The target is a PIN domain-containing protein from the TACK group, possibly a single domain of it.

Target sequence: MALRAILDTRFYFSYYSPESRKVADWSRELVHKAVRGELPLASSTVTIAELYATMGRRLGIEAVRMRIASMKASNIGLIPVTEDVASLAGRISLRAPSVPLADALIAATARIHSNGVVVTDDEHFGLIEGIKARWMAKV

Starting minibinder sequence: MSSEEELQRAEKIYREAIEEFQRKKASGELTEEVLKRFAELMKGNDVLIKKFGLPEEFLDAVKPYM

The two are predicted to dock like this:
């Protein structure tokens, strides 16, 4: 089944610590749809690095490892940074130099694997050609 | 590490947390700080919680800190 969307690292921050009841319900339902096989989702392996880098000091390595194991058990795929992804991310960075490299890598993953669909509210993705950002919306 | 090895590691982490919970409940040392630490192991992990069938007593004790 072709991927419907790439989950930006930003999605997981809201999933683990929802800003509101609405965000909690929305993010949980999105993950539950993936679990049920109703919504083919994935994240870049860049997200693994970002979760450790942003949460590891506060939560400890084992808590982050558990969250990654839960992601995998939720039927959310992990897409490596392949040569094709890296090359496309580089070209994205040349055309949109204000976009952080991690966002360019995630966007490249989406353009190759999910028809440009990214689950995020990060406005940087609006600067990238071929990206369809989704937040608090049907994916 | 294989998906099976990752699941076995996750199950071990939860088993150890449950054992610590039971010890600290018995000794009267089940503090807010301890329960918050357990909560961090649980946040975003509904699939693993369901898969391993964690004890209701543990889940109920941790719930206020989720």
């Amino acid at each position: 089944m072709a991927l419907r969307a790439i989950l930006d690292t930003r999605f997981y921050f809201s999933y683990y610590s929802p800003e509101s009841r609405k965000v909690a319900d929305w993010s949980r339902e999105l993950v539950h749809k993936a679990v049920r096989g109703e919504l083919p989702l994935a994240s870049s392996t860049v997200t693994i690095a970002e979760l450790y880098a942003t949460m590891g000091r506060r939560l400890g390595i084992e808590a982050v490892r558990m969250r990654i194991a839960s992601m995998k058990a939720s039927n959310i795929g992990l897409i490596p940074v392949t040569e094709d992804v890296a090359s496309l991310a580089g070209r994205i960075s040349l055309r949109a130099p204000s976009v952080p490299l991690a966002d360019a890598l995630i966007a490249a993953t989406a353009r190759i694997h999910s028809n440009g669909v990214v689950v995020t509210d990060d406005e940087h993705f609006g600067l990238i050609e071929g990206i369809k950002a989704r937040w608090m919306a049907k994916v | 590490m294989s998906s099976e090895e990752e699941l076995q590691r996750a199950e071990k982490i939860y088993r150890e947390a449950i054992e610590e919970f039971q010890r600290k409940k018995a000794s009267g040392e089940l503090t807010e700080e301890v329960l918050k630490r357990f909560a961090e192991l649980m946040k975003g992990n509904d699939v693993l919680i369901k898969k391993f069938g964690l004890p209701e007593e543990f889940l109920d004790a941790v719930k206020p800190y989720m």

All structures here, and the effect of every swap, are computed rather than measured.

A10->S, in the binder's first helix, strengthens predicted binding to the target. A10 rests against target M66, whereas serine only grazes M66 and A69, and binder E6 loses its packing against target K72. These contacts do not explain the gain. The design becomes the current lead.

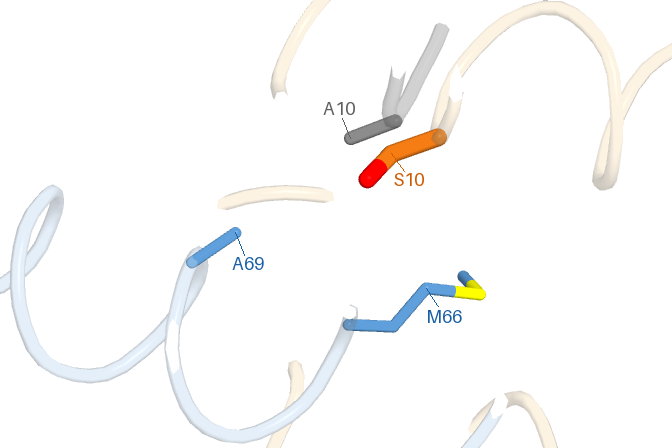
A10->S near target M66 and A69, with the old side chain in gray, the new one in orange and target residues in blue. Throughout, dashed lines are the polar contacts of just the one model drawn; the text counts only contacts that most of the models share.

E6->S + S10->M, when placed in the current lead, favorably shifts predicted binding. S6 gives up a salt bridge to target K72 but fits against A69, K72 and A73, while M10 lies across target M66, A69 and S70. Binder L7 also reaches target A73, and binder R9 and E40 each lose a salt bridge. Closer nonpolar packing probably outweighs the lost charge pairs, though neither swap can be credited alone. Both carry forward.

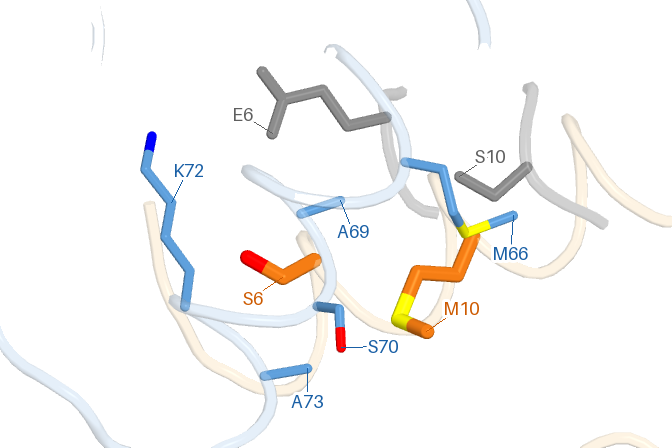
E6->S + S10->M with target M66, A69, S70, K72 and A73.

Predicted binding after M10->L + D46->E is much weaker. The swaps replace the methionine lying over target M66, A69 and S70 and lengthen the loop aspartate that pairs with target R28. The binder no longer has a reliable modelled position, and either change could be responsible.

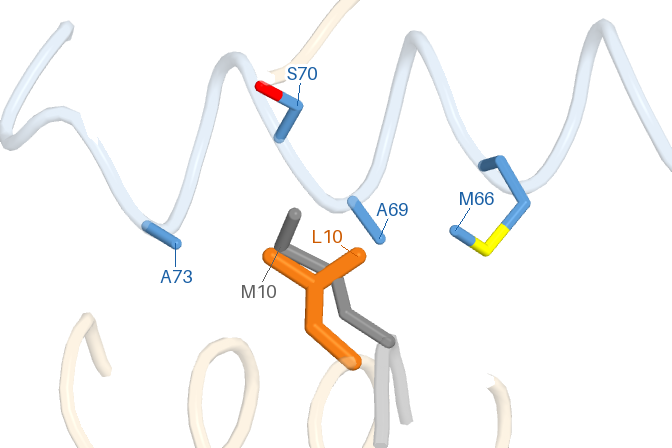
M10->L with target M66, A69, S70 and A73.

E40->I, in the binder's second helix, weakens predicted binding. Isoleucine keeps the contact with target L59 but cannot form glutamate's salt bridge to R67, which may account for the loss in this lead.

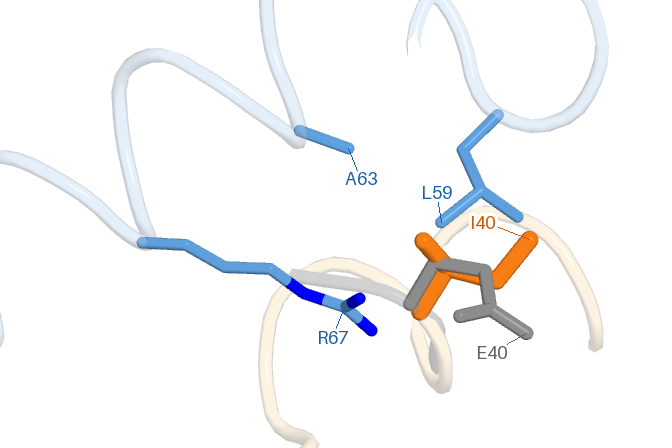
E40->I with target L59, A63 and R67.

Placing S6->W in the current lead shifts predicted binding sharply for the worse, leaving the complex poorly defined. Serine sits close against target A69, K72 and A73, where an indole ring probably has too little room.

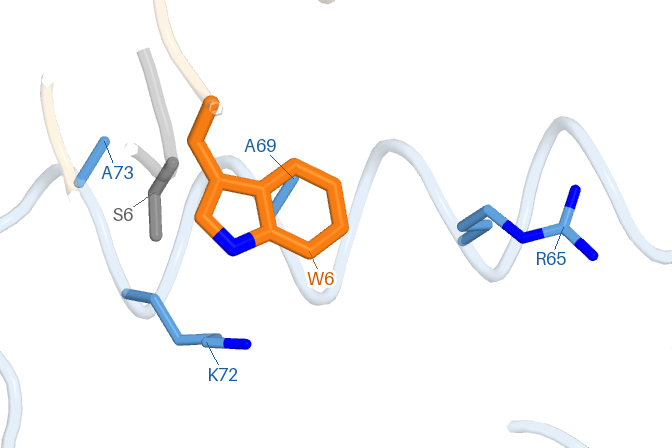
S6->W with target R65, A69, K72 and A73.

Binding after I13->E + N45->L is predicted to be far weaker, with no dependable binding mode. The first swap puts a charge where isoleucine meets target E62, R65 and M66, and the second removes the amide that hydrogen-bonds to target S70. This design cannot separate their effects.

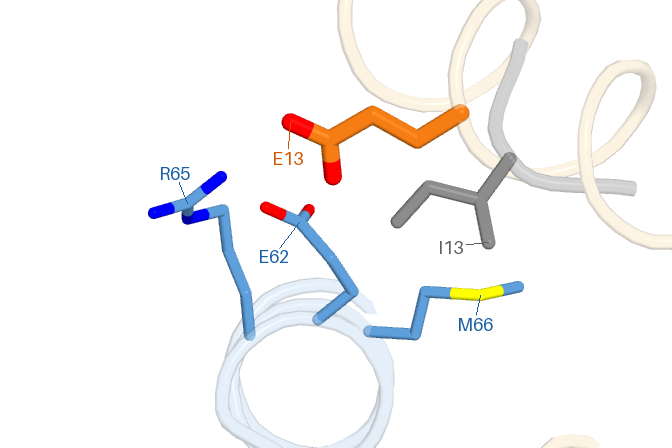
I13->E with target E62, R65 and M66.

L48->I, in the binder loop after the second helix, weakens predicted binding. Leucine spans target V35 and A73, while isoleucine retains only V35. Branching nearer the backbone seems to cost the reach to A73.

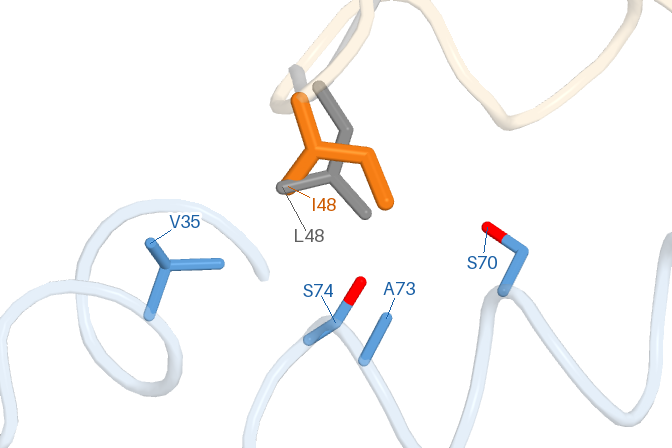
L48->I with target V35, S70, A73 and S74.

N45->L, placed alone in the current lead, brings a large unfavorable shift in predicted binding, and the binder's placement becomes uncertain. Leucine is about the size of asparagine but cannot hydrogen-bond to target S70, suggesting that this site needs a polar group.

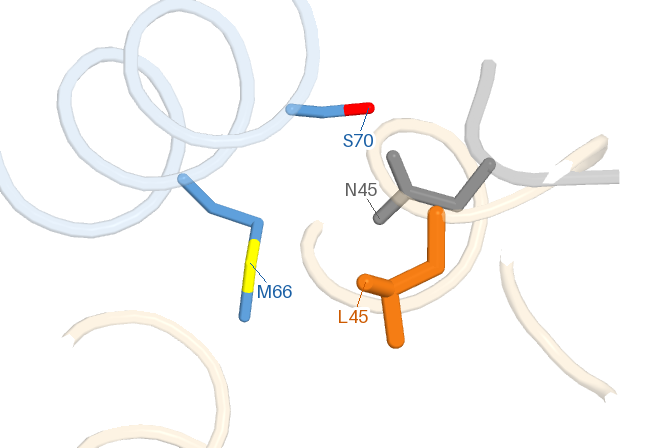
N45->L with target M66 and S70.

Predicted binding after M10->F is much weaker, and no credible complex emerges. Flexible, unbranched methionine can follow the helical surface at target M66, A69 and S70, as a rigid ring probably cannot. Hydrophobicity alone does not appear to be enough here.

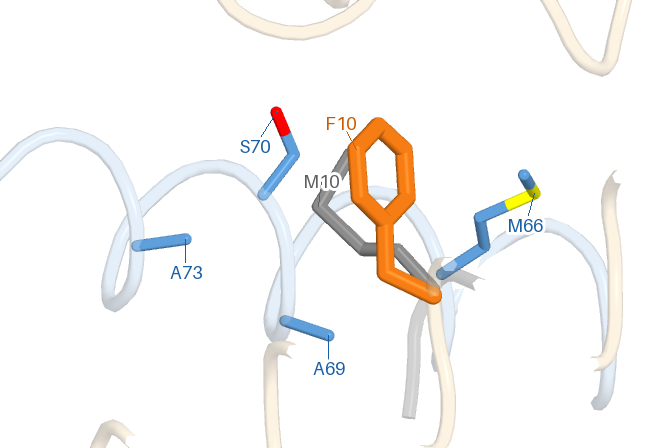
M10->F with target M66, A69, S70 and A73.

Y14->V, in the first helix, greatly weakens predicted binding and leaves the docking unresolved. The tyrosine ring lies against target M66. Valine is probably too short to replace it and is also less favorable in a helix. The lead still carries only S6 and M10 as changes from the start.

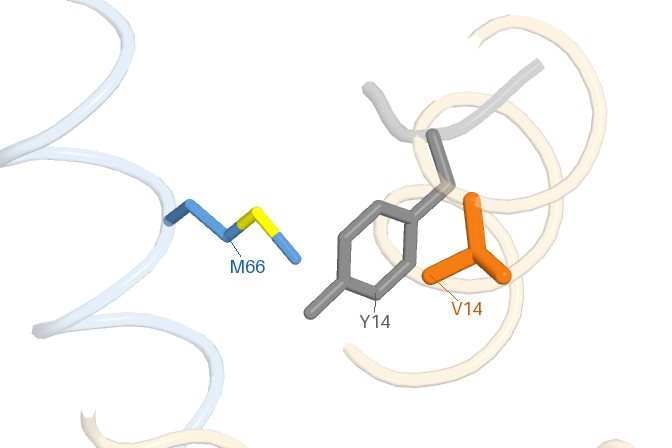
Y14->V with target M66.

V47->H, when placed in the current lead, gives a large favorable shift in predicted binding. This loop valine contacts target V31, H32 and V35. Histidine keeps V31 and H32 and adds a hydrogen bond to S74, although binder S6 slips off target A69 and binder L48 off V35. A ring that offers both packing and a polar nitrogen plausibly suits this mixed surface. The design becomes the current lead.

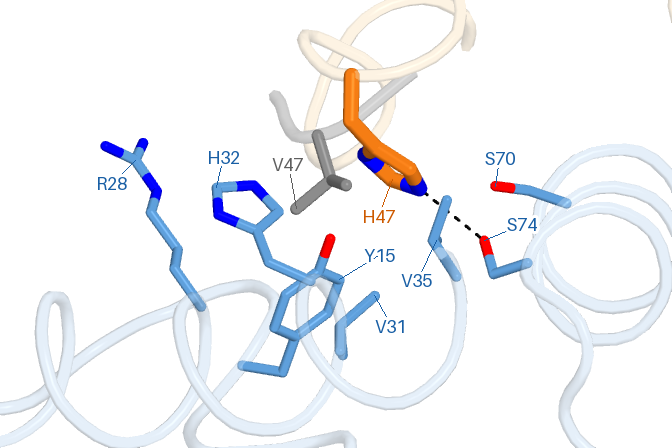
V47->H with target Y15, R28, V31, H32, V35, S70 and S74.

Predicted binding after R9->Y is weaker. In the first helix, R9 only brushes target A69, whereas tyrosine lies against R65 and A69. Binder S6 regains A69, but binder I13 loses R65. The ring may displace a more useful contact, though the contacts give no clear explanation.

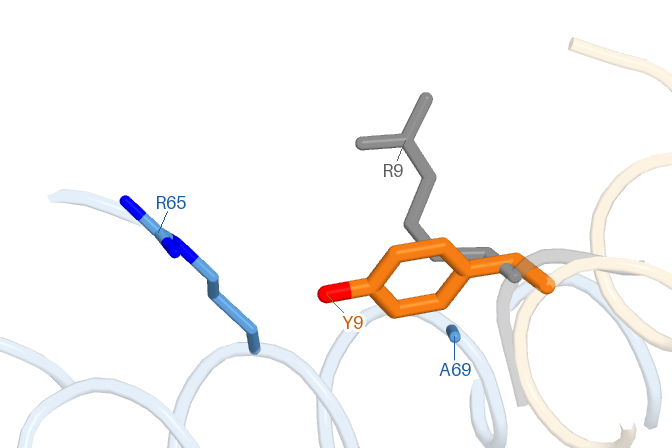
R9->Y with target R65 and A69.

I13->E on its own greatly weakens predicted binding. Isoleucine sits against target R65 and M66, and glutamate keeps M66 while forming a salt bridge with R65. The new charge pair apparently does not repay the cost of putting a carboxylate in a nonpolar contact, close to the target's acidic E62.

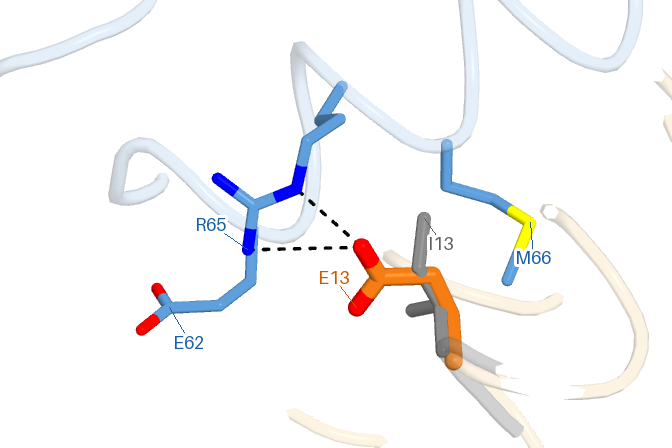
I13->E with target E62, R65 and M66.

Introducing N45->S + L48->A into the current lead shifts predicted binding strongly for the worse. S45 loses the hydrogen bond to target S70 and only skims M66 and S70. A48 has no consistent target contact, where leucine lightly touches S70, A73 and S74. The loop appears to resettle, with the backbone of binder G44 bonding to target S70 and binder H47 trading target V31 for V35. Either shortened side chain could contribute to the loss.

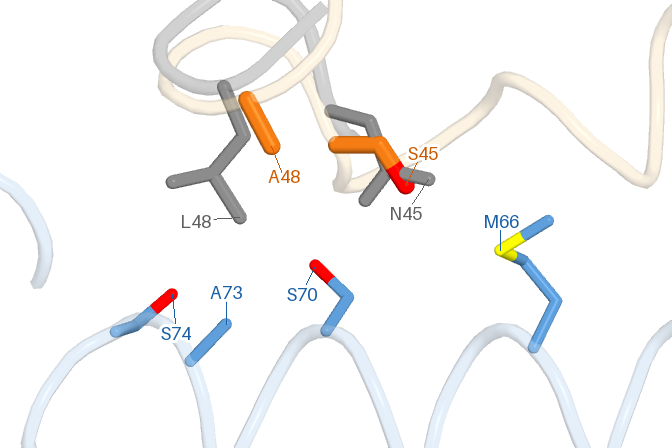
N45->S + L48->A with target M66, S70, A73 and S74.

Predicted binding after E40->I, now in the lead containing H47, is about the same. As before, the contact with target L59 stays and the salt bridge to R67 goes. This time binder K43 gains a hydrogen bond to the backbone of target Y16 and binder S6 touches target A69, which may compensate. The value of the salt bridge thus seems to depend on its surroundings. The lead keeps E40.

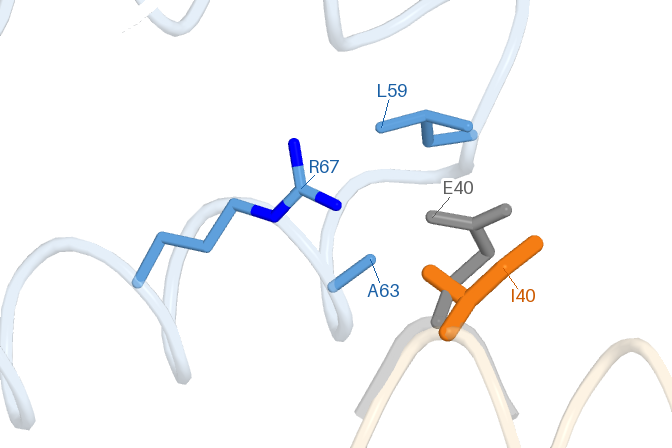
E40->I with target L59, A63 and R67.

E40->R + L41->N greatly weakens predicted binding. R40 touches target L59 and hydrogen-bonds to its backbone, but replaces the partner of target R67 with a like charge. N41 hydrogen-bonds to target E62 but lacks leucine's contact with A63. The reversed charge, the lost nonpolar packing or both may outweigh the new hydrogen bonds.

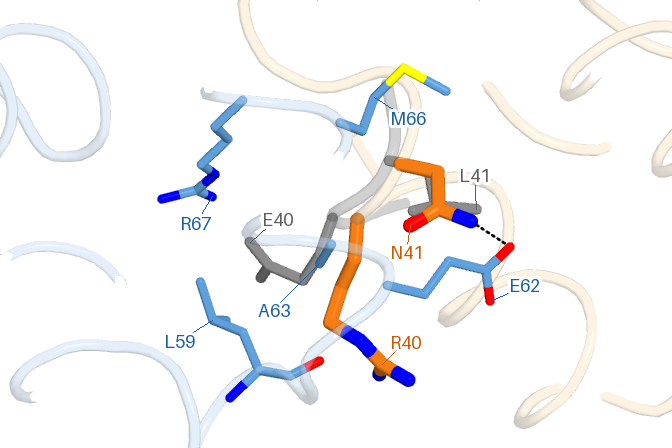
E40->R + L41->N with target L59, E62, A63, M66 and R67.

L41->I, when placed in the current lead, causes a large unfavorable shift in predicted binding. Isoleucine keeps leucine's contacts with target E62 and A63 and adds M66, so lost contacts are not the explanation. Its beta branch may fit less well within the binder's second helix.

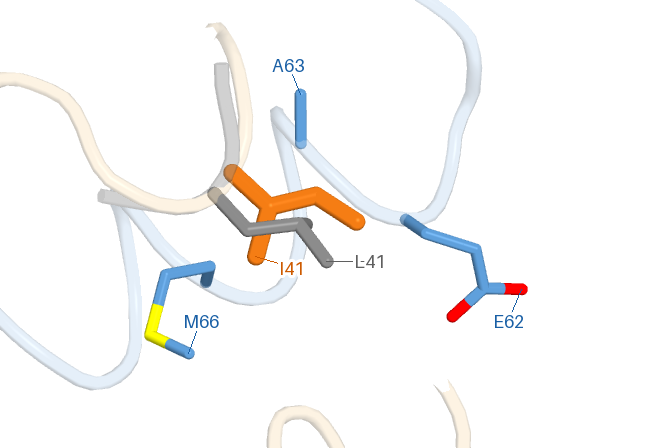
L41->I with target E62, A63 and M66.

Predicted binding after L41->A is far weaker, and the binder finds no well-defined position. A methyl group probably cannot fill the space that leucine occupies against target E62 and A63. Together with the isoleucine result, this suggests that both size and shape matter here.

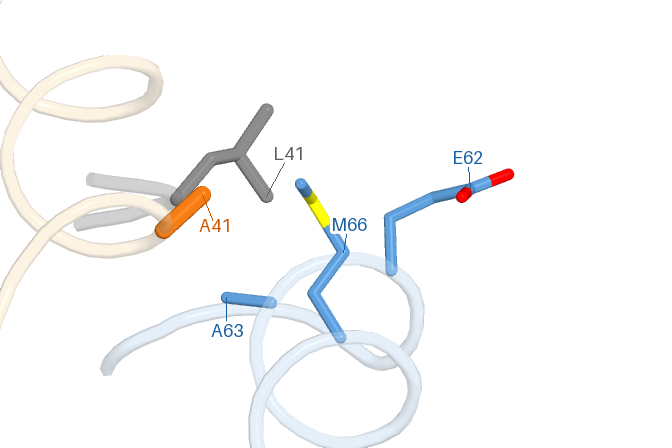
L41->A with target E62, A63 and M66.

I13->V greatly weakens predicted binding. Valine, one carbon shorter, still meets target M66 but no longer reaches R65. Since glutamate reaches R65 and also fares poorly, the position seems to require both length and nonpolar character.

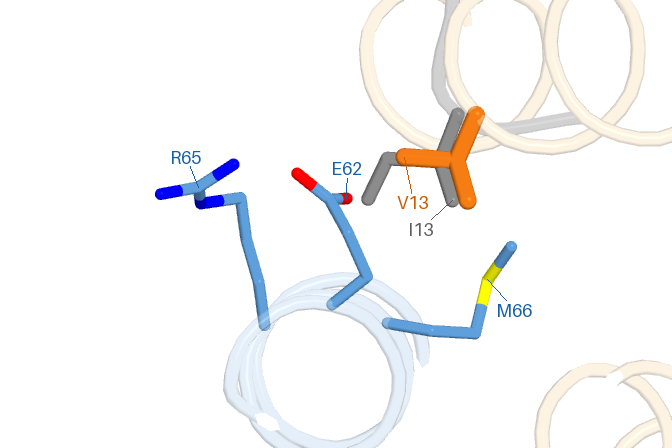
I13->V with target E62, R65 and M66.

The best design overall is the lead established by V47->H, which differs from the start by E6->S + A10->M + V47->H. Its modelled interface is confident, and its predicted binding is much stronger than that of the starting binder.

Final sequence: MSSEESLQRMEKIYREAIEEFQRKKASGELTEEVLKRFAELMKGNDHLIKKFGLPEEFLDAVKPYM

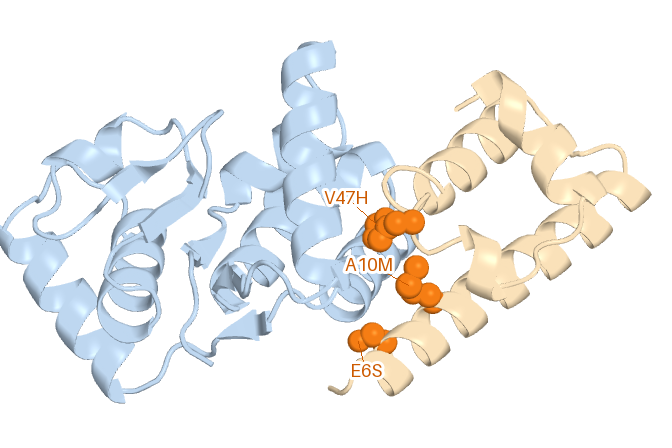
The final complex, with the target in pale blue, the binder in pale orange and side chains that differ from the start as orange spheres.

Against this target, the predictions favor a closely fitted, mostly nonpolar face along the helix running from target E62 to A73. Binder M10, I13 and Y14 gather around target M66, calling for a flexible methionine, a full-length isoleucine and a large ring, respectively. A small residue suits binder position 6 beside target K72 and A73, and leucine is preferred at position 41 against target E62 and A63.

In the binder loop, the predictions favor asparagine at 45 to hydrogen-bond with target S70, histidine at 47 to lie against target V31 and H32 while bonding to S74, and leucine at 48. Glutamate at 40, paired with target R67, is worth keeping, although its benefit varies with the lead. The changes to avoid are aromatic rings at binder positions 6, 9 and 10, a negative charge at 13, shorter side chains at 13, 14 and 41, a nonpolar residue at 45, and isoleucine in place of leucine at 41 or 48. An added salt bridge or hydrogen bond is not expected to help when it comes at the expense of well-fitted nonpolar packing.